# Nanobody variants against a predicted nucleotidyltransferase from Chitinophaga

Target sequence: MHTYLTDRLPAIREACLIHRIKTLYVFGSVVDGRFRPGESDIDMWVELKRMRKADQAPTLLQIWLSFQQILACEVDLLPKSAIRGVHFKRYLQLYQVKIFDAEDF

Starting nanobody (VHH): QVQLVESGGGLVQAGGSLRLSCAASGSDVSKSWVGWYRQAPGKQRELVAAILSTDIILYADSVKGRFTLSRDNAKNTVYLQMNSLKPEDTAVYYCNVARREQYWGQGTQVTVSS

Folding the sequences together gives this model.
Amino acid sequence: MHTYLTDRLPAIREACLIHRIKTLYVFGSVVDGRFRPGESDIDMWVELKRMRKADQAPTLLQIWLSFQQILACEVDLLPKSAIRGVHFKRYLQLYQVKIFDAEDF
Amino acid sequence: QVQLVESGGGLVQAGGSLRLSCAASGSDVSKSWVGWYRQAPGKQRELVAAILSTDIILYADSVKGRFTLSRDNAKNTVYLQMNSLKPEDTAVYYCNVARREQYWGQGTQVTVSS
């Protein structure tokens, strides 16, 4: 996992607590050695804690804005429901890195 | 400076259709979080639909299957196609665009008569 992300993990984890995230994962260039600061996006997928369905999209927006401020780069944020397709799921099983879990706090 | 101009609201009978438009200037909708919120009299503003920067589209349960959110990047414009309209859809509809900051339109009235 690239040091650009690891250096900023404490702030990311604090935002996860504030925004009621259950689990947060990273994948793509930030974990596979291809990440270039100033050029690459950071790919993430998130599971939210239980909440009203009406609150889910507004919560994802606030998370996305917060992570882009903390990381000072483009963030591709996927909700758990967008994790589809056999090939993509297999990729995530092999290469995803969990960076936050609410049960550890 | 970012400006959002909503249009396409109006009065329609129940079961009818409207298409809302939000033309953006000063911000690129193709790289933005874009969406529509609505506020009925005496109620809190609620999300109707949003397109994430990853092109994932999220809908409120109350409109799923009836409303379709889309984006035309060449025109820098966001659309909300509203079908099978109900009186409870009556509200002021607001366009929302976010990248580093959030921007809001002034709203367009949608009134659905029974």

The site on this predicted nucleotidyltransferase is largely helical. Target A54, A57, P58, L60, L61, W64 and L65 form a nonpolar surface, interspersed with K53, Q56, Q62 and Q68. Nearby lie E74 in a loop, the strand residues D76, L77, L78 and P79, and the helical S81 and A82.

All structures and binding effects described here are computed predictions rather than measurements. Numbering runs sequentially along each chain, without an antibody scheme. Each variant is made from, and compared with, the parent sequence, meaning the best design so far.

## 1. W33F/T54N

Mutating CDR1 and CDR2 together, W33F/T54N scores above the starting design, which has no reliable placement on the target. Binder F33 rests against target A57, L61 and W64, while binder N54 hydrogen-bonds to target D76 and the L77 backbone. A phenyl ring plausibly suits the nonpolar helix and an amide the strand, but their contributions cannot be separated. Both mutations are carried forward.

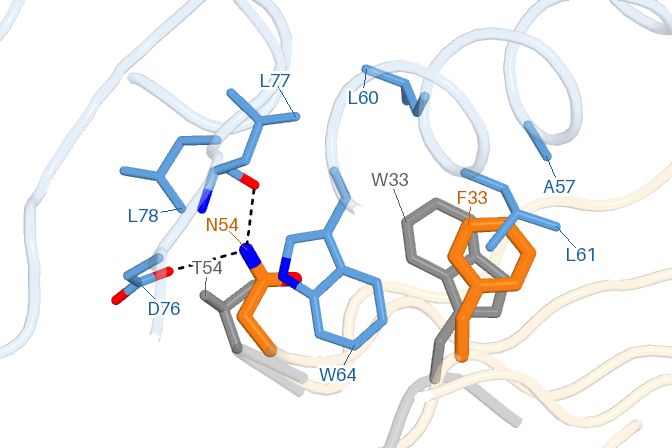
W33F/T54N, with old side chains in gray, new ones in orange and target residues, including A57, L61, W64, D76 and L77, in blue. These views use one predicted model apiece and draw its polar contacts as dashes; only those that persist from model to model count as bonds in the text.

## 2. F33R/S53T

F33R/S53T, again in CDR1 and CDR2, scores far below the parent sequence. Binder F33 had covered the helix, and S53 had both touched and hydrogen-bonded to target W64; now no dependable complex emerges. A charge among leucines is a possible cause, though the branched threonine may also contribute.

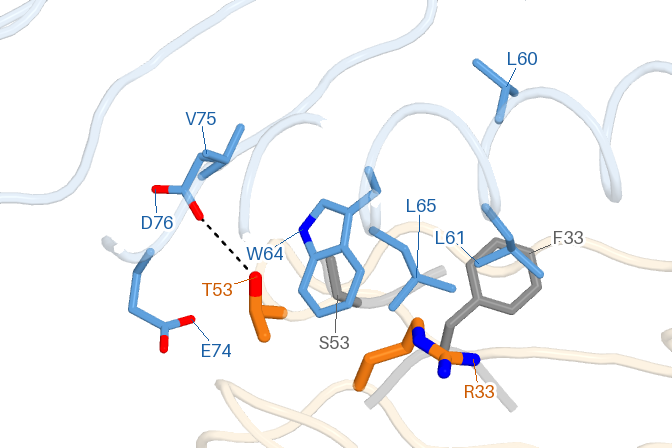
F33R/S53T near target L60, L61, W64, E74 and D76.

## 3. R100V

In CDR3, R100V scores below the parent sequence. The arginine only grazes target L65, yet with valine the binder's placement becomes uncertain. So marginal a contact does not explain the drop.

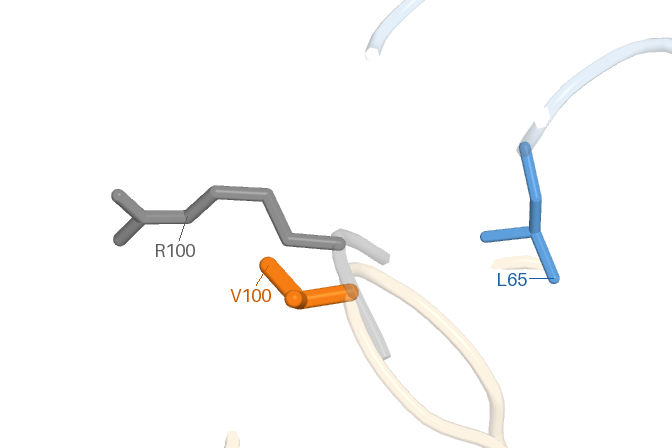
R100V beside target L65.

## 4. F33W/A98R

Restoring the CDR1 tryptophan alongside a CDR3 mutation, F33W/A98R scores far below the parent sequence. Binder F33 had lain against target A57, L61 and W64, with A98 lightly touching L61, W64 and L65. The variant has no clear binding mode. Both side chains grow and could crowd the helix, but neither can be blamed alone.

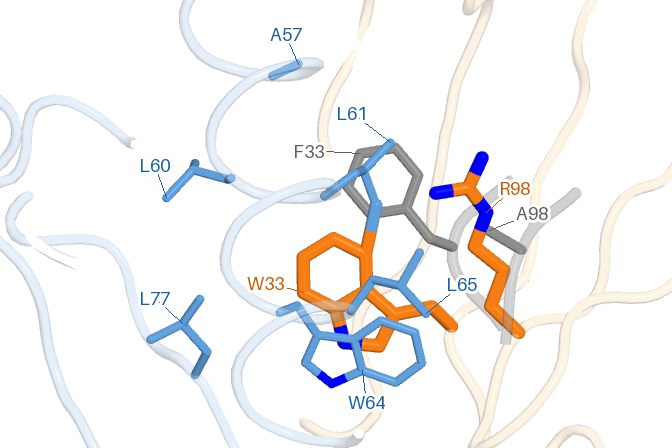
F33W/A98R with target A57, L60, L61, W64 and L65.

## 5. A98E

The single CDR3 mutation A98E lands far below the parent sequence. Alanine sits at the edge of target L61, W64 and L65, whereas glutamate leaves the complex unresolved. As with arginine, a long, charged side chain seems poorly suited to these nonpolar surroundings.

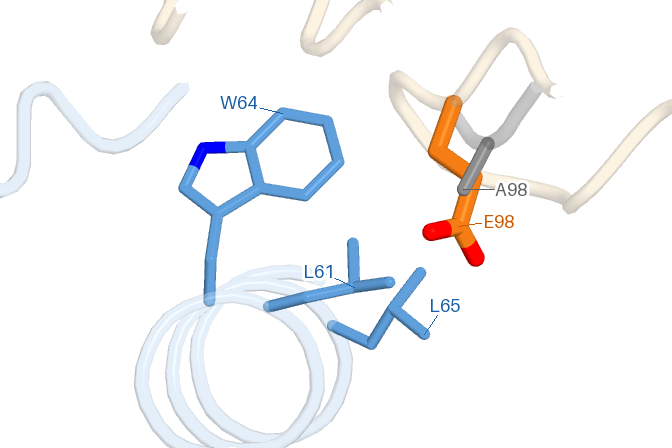
A98E next to target L61, W64 and L65.

## 6. R99L

With R99L in CDR3, the design scores far below the parent sequence. Binder R99 makes a salt bridge with target E74 and a backbone hydrogen bond to target Q68. Leucine cannot pair with the acid, which may be why the variant finds no convincing placement.

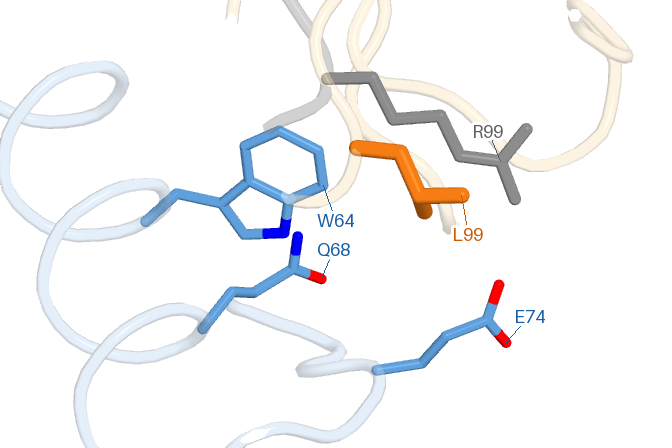
R99L with target W64, Q68 and E74.

## 7. S53D

S53D in CDR2 scores far below the parent sequence. Serine fits against target W64 and hydrogen-bonds to it, while aspartate yields no trustworthy interface. A carboxylate may be costly to bury here, particularly near target D76.

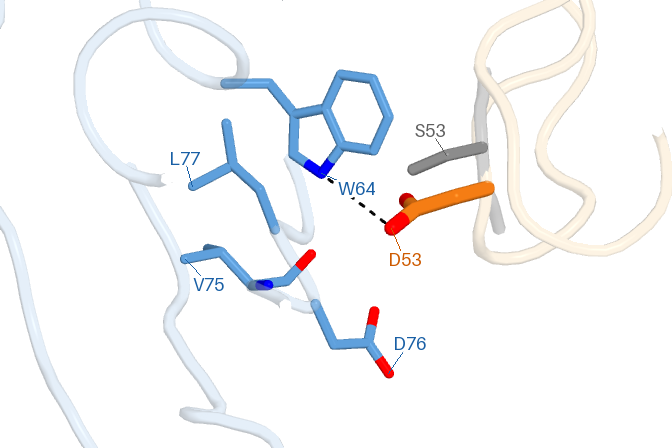
S53D among target W64, V75, D76 and L77.

## 8. R99N

A polar replacement in CDR3, R99N, scores below the parent sequence. Arginine's links to target Q68 and E74 give way to an uncertain arrangement. Asparagine costs less than leucine did, but both are shorter and neutral, suggesting that polarity cannot fully replace reach and positive charge.

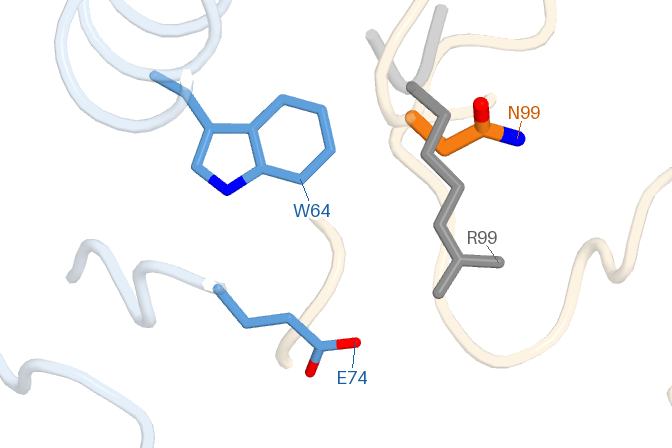
R99N near target W64 and E74.

## 9. F33L

F33L puts the design far below the parent sequence. The CDR1 ring spans target A57, L61 and W64, and with leucine the binder cannot be placed reliably. Hydrophobicity alone appears insufficient, so the ring's broad, flat shape probably matters.

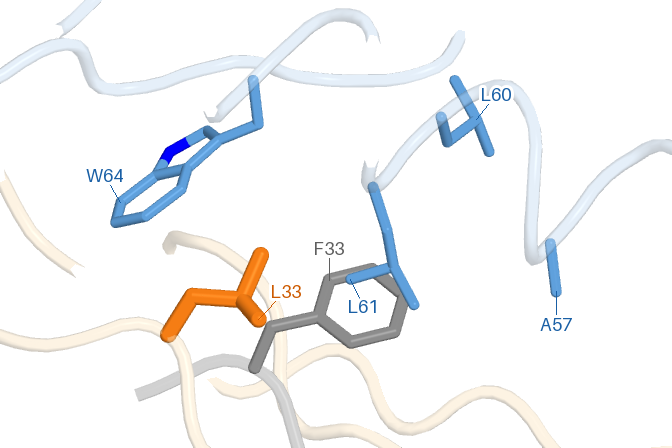
F33L with target A57, L60, L61 and W64.

## 10. Y59F

Removing a hydroxyl from CDR2, Y59F scores far above the parent sequence and is carried forward. Either ring only skims target K53. Elsewhere, binder Q102 gains contact with target L65, binder L52 leaves target P79, and binder S53 loses its hydrogen bond to target W64. These shifts suggest a resettled interface but do not explain so large a gain.

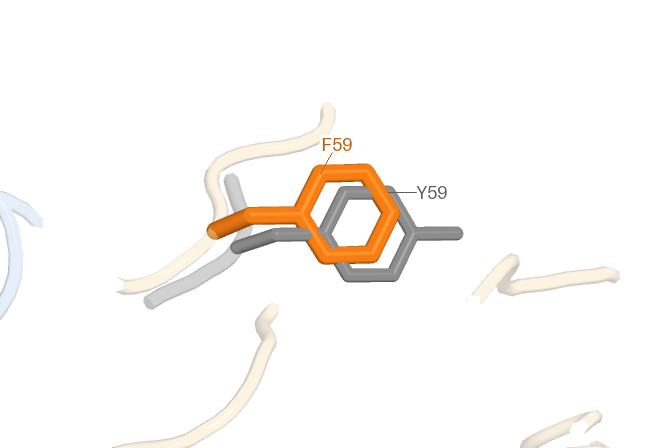
Y59F, with no target residue close enough to be drawn.

## 11. F59M

At the same CDR2 position, F59M scores far below the new parent sequence. Methionine also just brushes target K53. Binder L52 regains target P79, while binder R99 and Q102 lose their packing against target W64 and L65, respectively. Phenylalanine may position the binder indirectly, in a way that neither flexible methionine nor the more polar tyrosine reproduces.

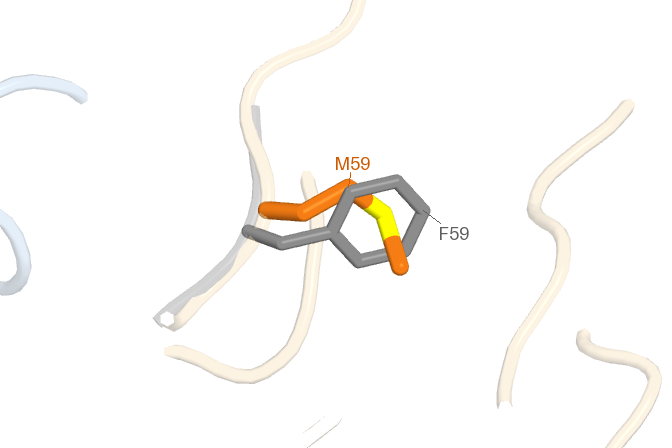
F59M, with no target residue within drawing distance.

## 12. A50F

A50F, in CDR2, comes in far below the parent sequence. Alanine makes glancing contact with target A57, and phenylalanine leaves no well-defined complex. There is probably too little room for a ring.

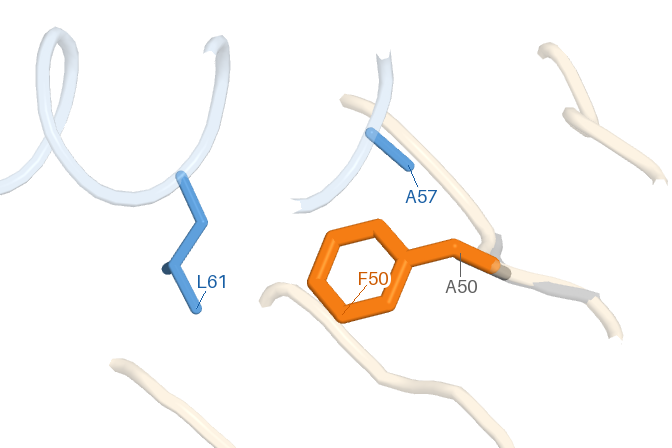
A50F laid onto the parent sequence's pose, with target A57 and L61.

## 13. K31Y/R100Q

Together, K31Y in CDR1 and R100Q in CDR3 score far below the parent sequence. In that parent, binder K31 grazes target W64, and binder R100 now forms a salt bridge with target E74. The variant's placement is uncertain. Losing the charge pair could account for this, but so could the added tyrosine.

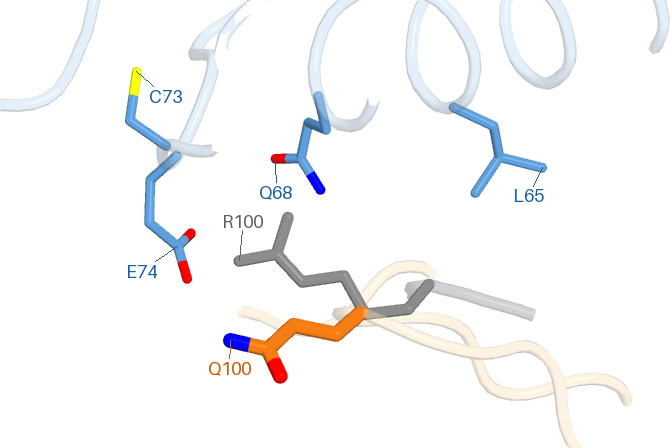
R100Q with target L65, Q68, C73 and E74.

## 14. N54W/R99F

N54W/R99F brings aromatics into CDR2 and CDR3 and scores far below the parent sequence. It removes the amide that bonds to target D76 and L77, along with the arginine that engages target W64, Q68 and E74. No reliable interface remains. The loss agrees with the other R99 replacements, so the effect of N54W itself is unknown.

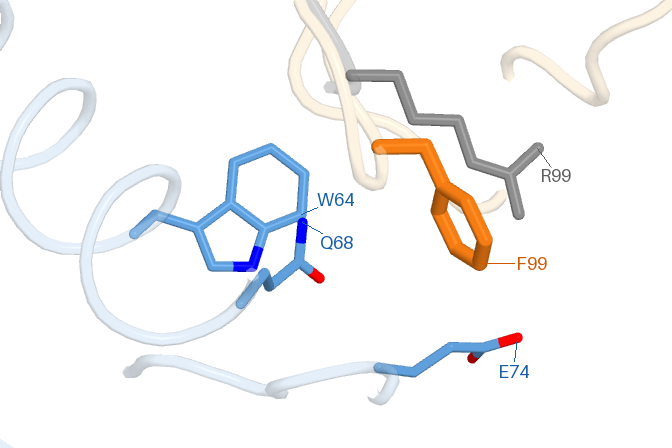
R99F beside target W64, Q68 and E74.

## 15. F33T

Back in CDR1, F33T scores far below the parent sequence. Phenylalanine contacts target A57 and L61, whereas threonine meets L61 and W64. Binder L47, N54 and L58 gain packing against target L61, D76 and L60, respectively, but binder Y37, S53 and I56 lose target P58, W64 and A82. The smaller residue seems to let the interface slip into a poorer fit.

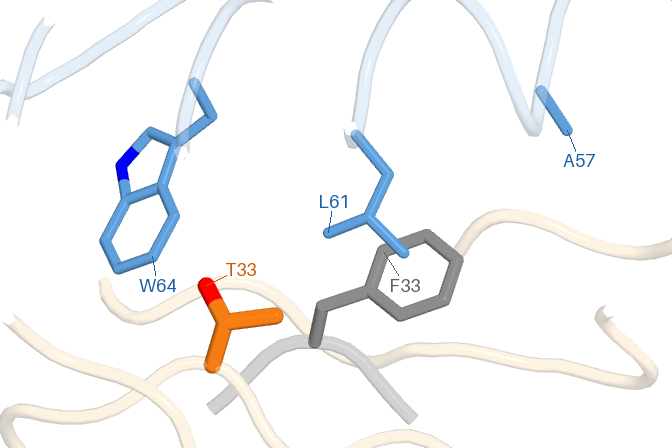
F33T with target A57, L61 and W64.

## 16. L52F

The CDR2 mutation L52F scores below the parent sequence. Leucine scarcely reaches target L60, while phenylalanine presses against both L60 and L61. However, binder F33, Y37 and S53 lose contact with target A57, P58 and W64, respectively. The ring may gain its own contacts by wedging others apart.

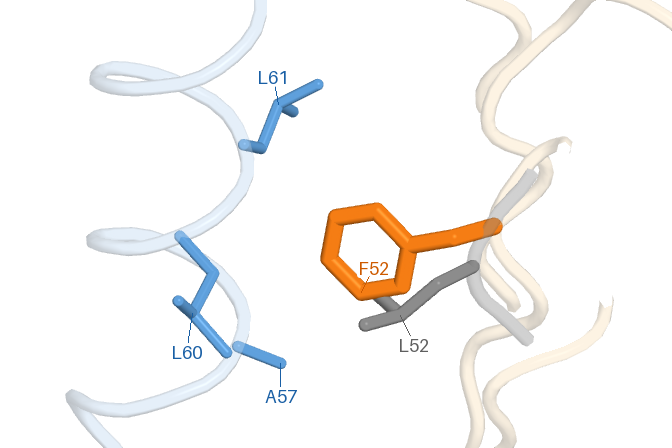
L52F near target A57, L60 and L61.

## 17. R100D

Reversing a CDR3 charge with R100D scores far below the parent sequence. Arginine pairs with target E74, whereas aspartate would be expected to repel it, and no credible complex is predicted. Valine also fared poorly before this bridge appeared, so the pairing may be only part of arginine's role.

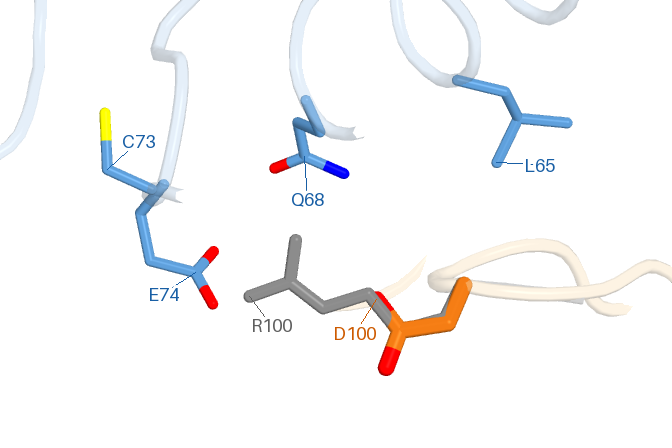
R100D laid onto the parent sequence's pose, with target L65, Q68, C73 and E74.

## 18. I56V

I56V trims one carbon from CDR2 and scores above the parent sequence, so it is kept. Valine preserves isoleucine's packing against target P79 and A82, while binder R99 and Q102 ease off target W64 and L65, respectively. The smaller side chain seems sufficient for this patch, though the contacts do not show why it is preferred.

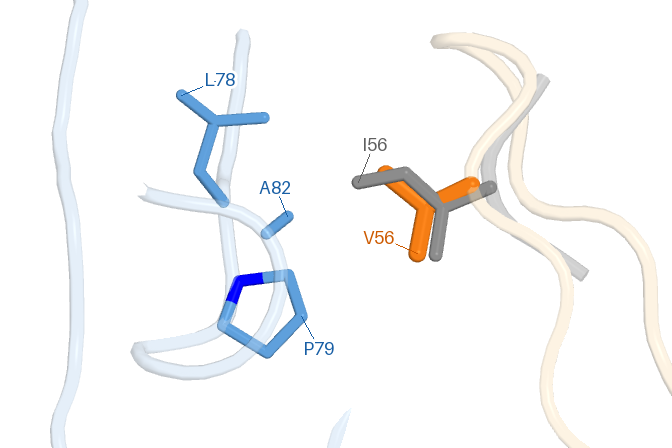
I56V with target L78, P79 and A82.

## 19. L58I

L58I, also in CDR2, falls below the parent sequence. Both isomers contact target A57, but binder framework residue A60 loses its contact with target A54. Branching closer to the backbone may disturb the neighboring fit.

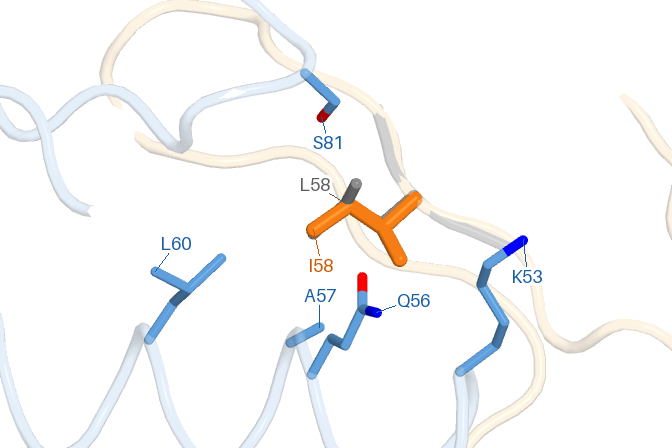
L58I among target K53, Q56, A57, L60 and S81.

## The final design and what the target favors

The best design is variant 18, which carries W33F/T54N/I56V/Y59F. It scores far above the start and has a confidently predicted interface.

Final sequence: QVQLVESGGGLVQAGGSLRLSCAASGSDVSKSFVGWYRQAPGKQRELVAAILSNDVILFADSVKGRFTLSRDNAKNTVYLQMNSLKPEDTAVYYCNVARREQYWGQGTQVTVSS

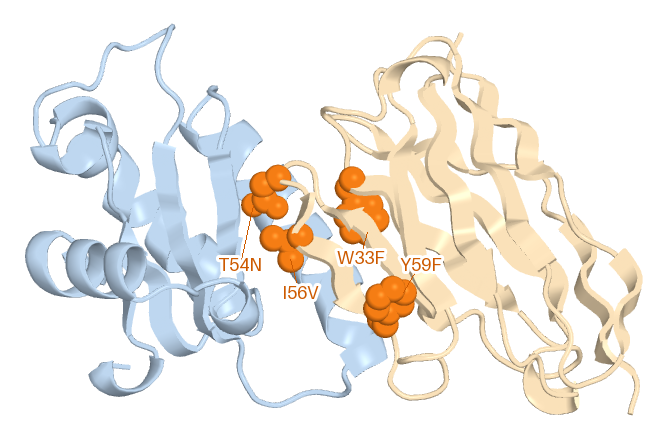
The final complex, with the target in pale blue, the binder in pale orange and side chains that differ from the start as orange spheres.

Over the target's nonpolar helix, the predictions favor closely fitted, uncharged side chains. Binder F33 supplies a ring against target A57 and L61, binder L58 meets target A57, and the small binder residues S53 and A98 fit against target W64 and L61, respectively. The framework contributes too: binder Y37 and L47 cover target P58, and binder A60 meets target A54.

Around that core, the favored design has an amide at binder 54 for target D76 and the L77 backbone, and a compact valine at binder 56 for target P79 and A82. Arginine is preferred at binder 99 and 100, although only R99 bridges to target E74 in the final model. Phenylalanine is favored at binder 59 despite little direct contact.

The predictions argue against nonaromatic replacements at binder 33 or 59, extra bulk at 50 or 52, acids at 53, 98 or 100, isoleucine at 58, and loss of either CDR3 arginine.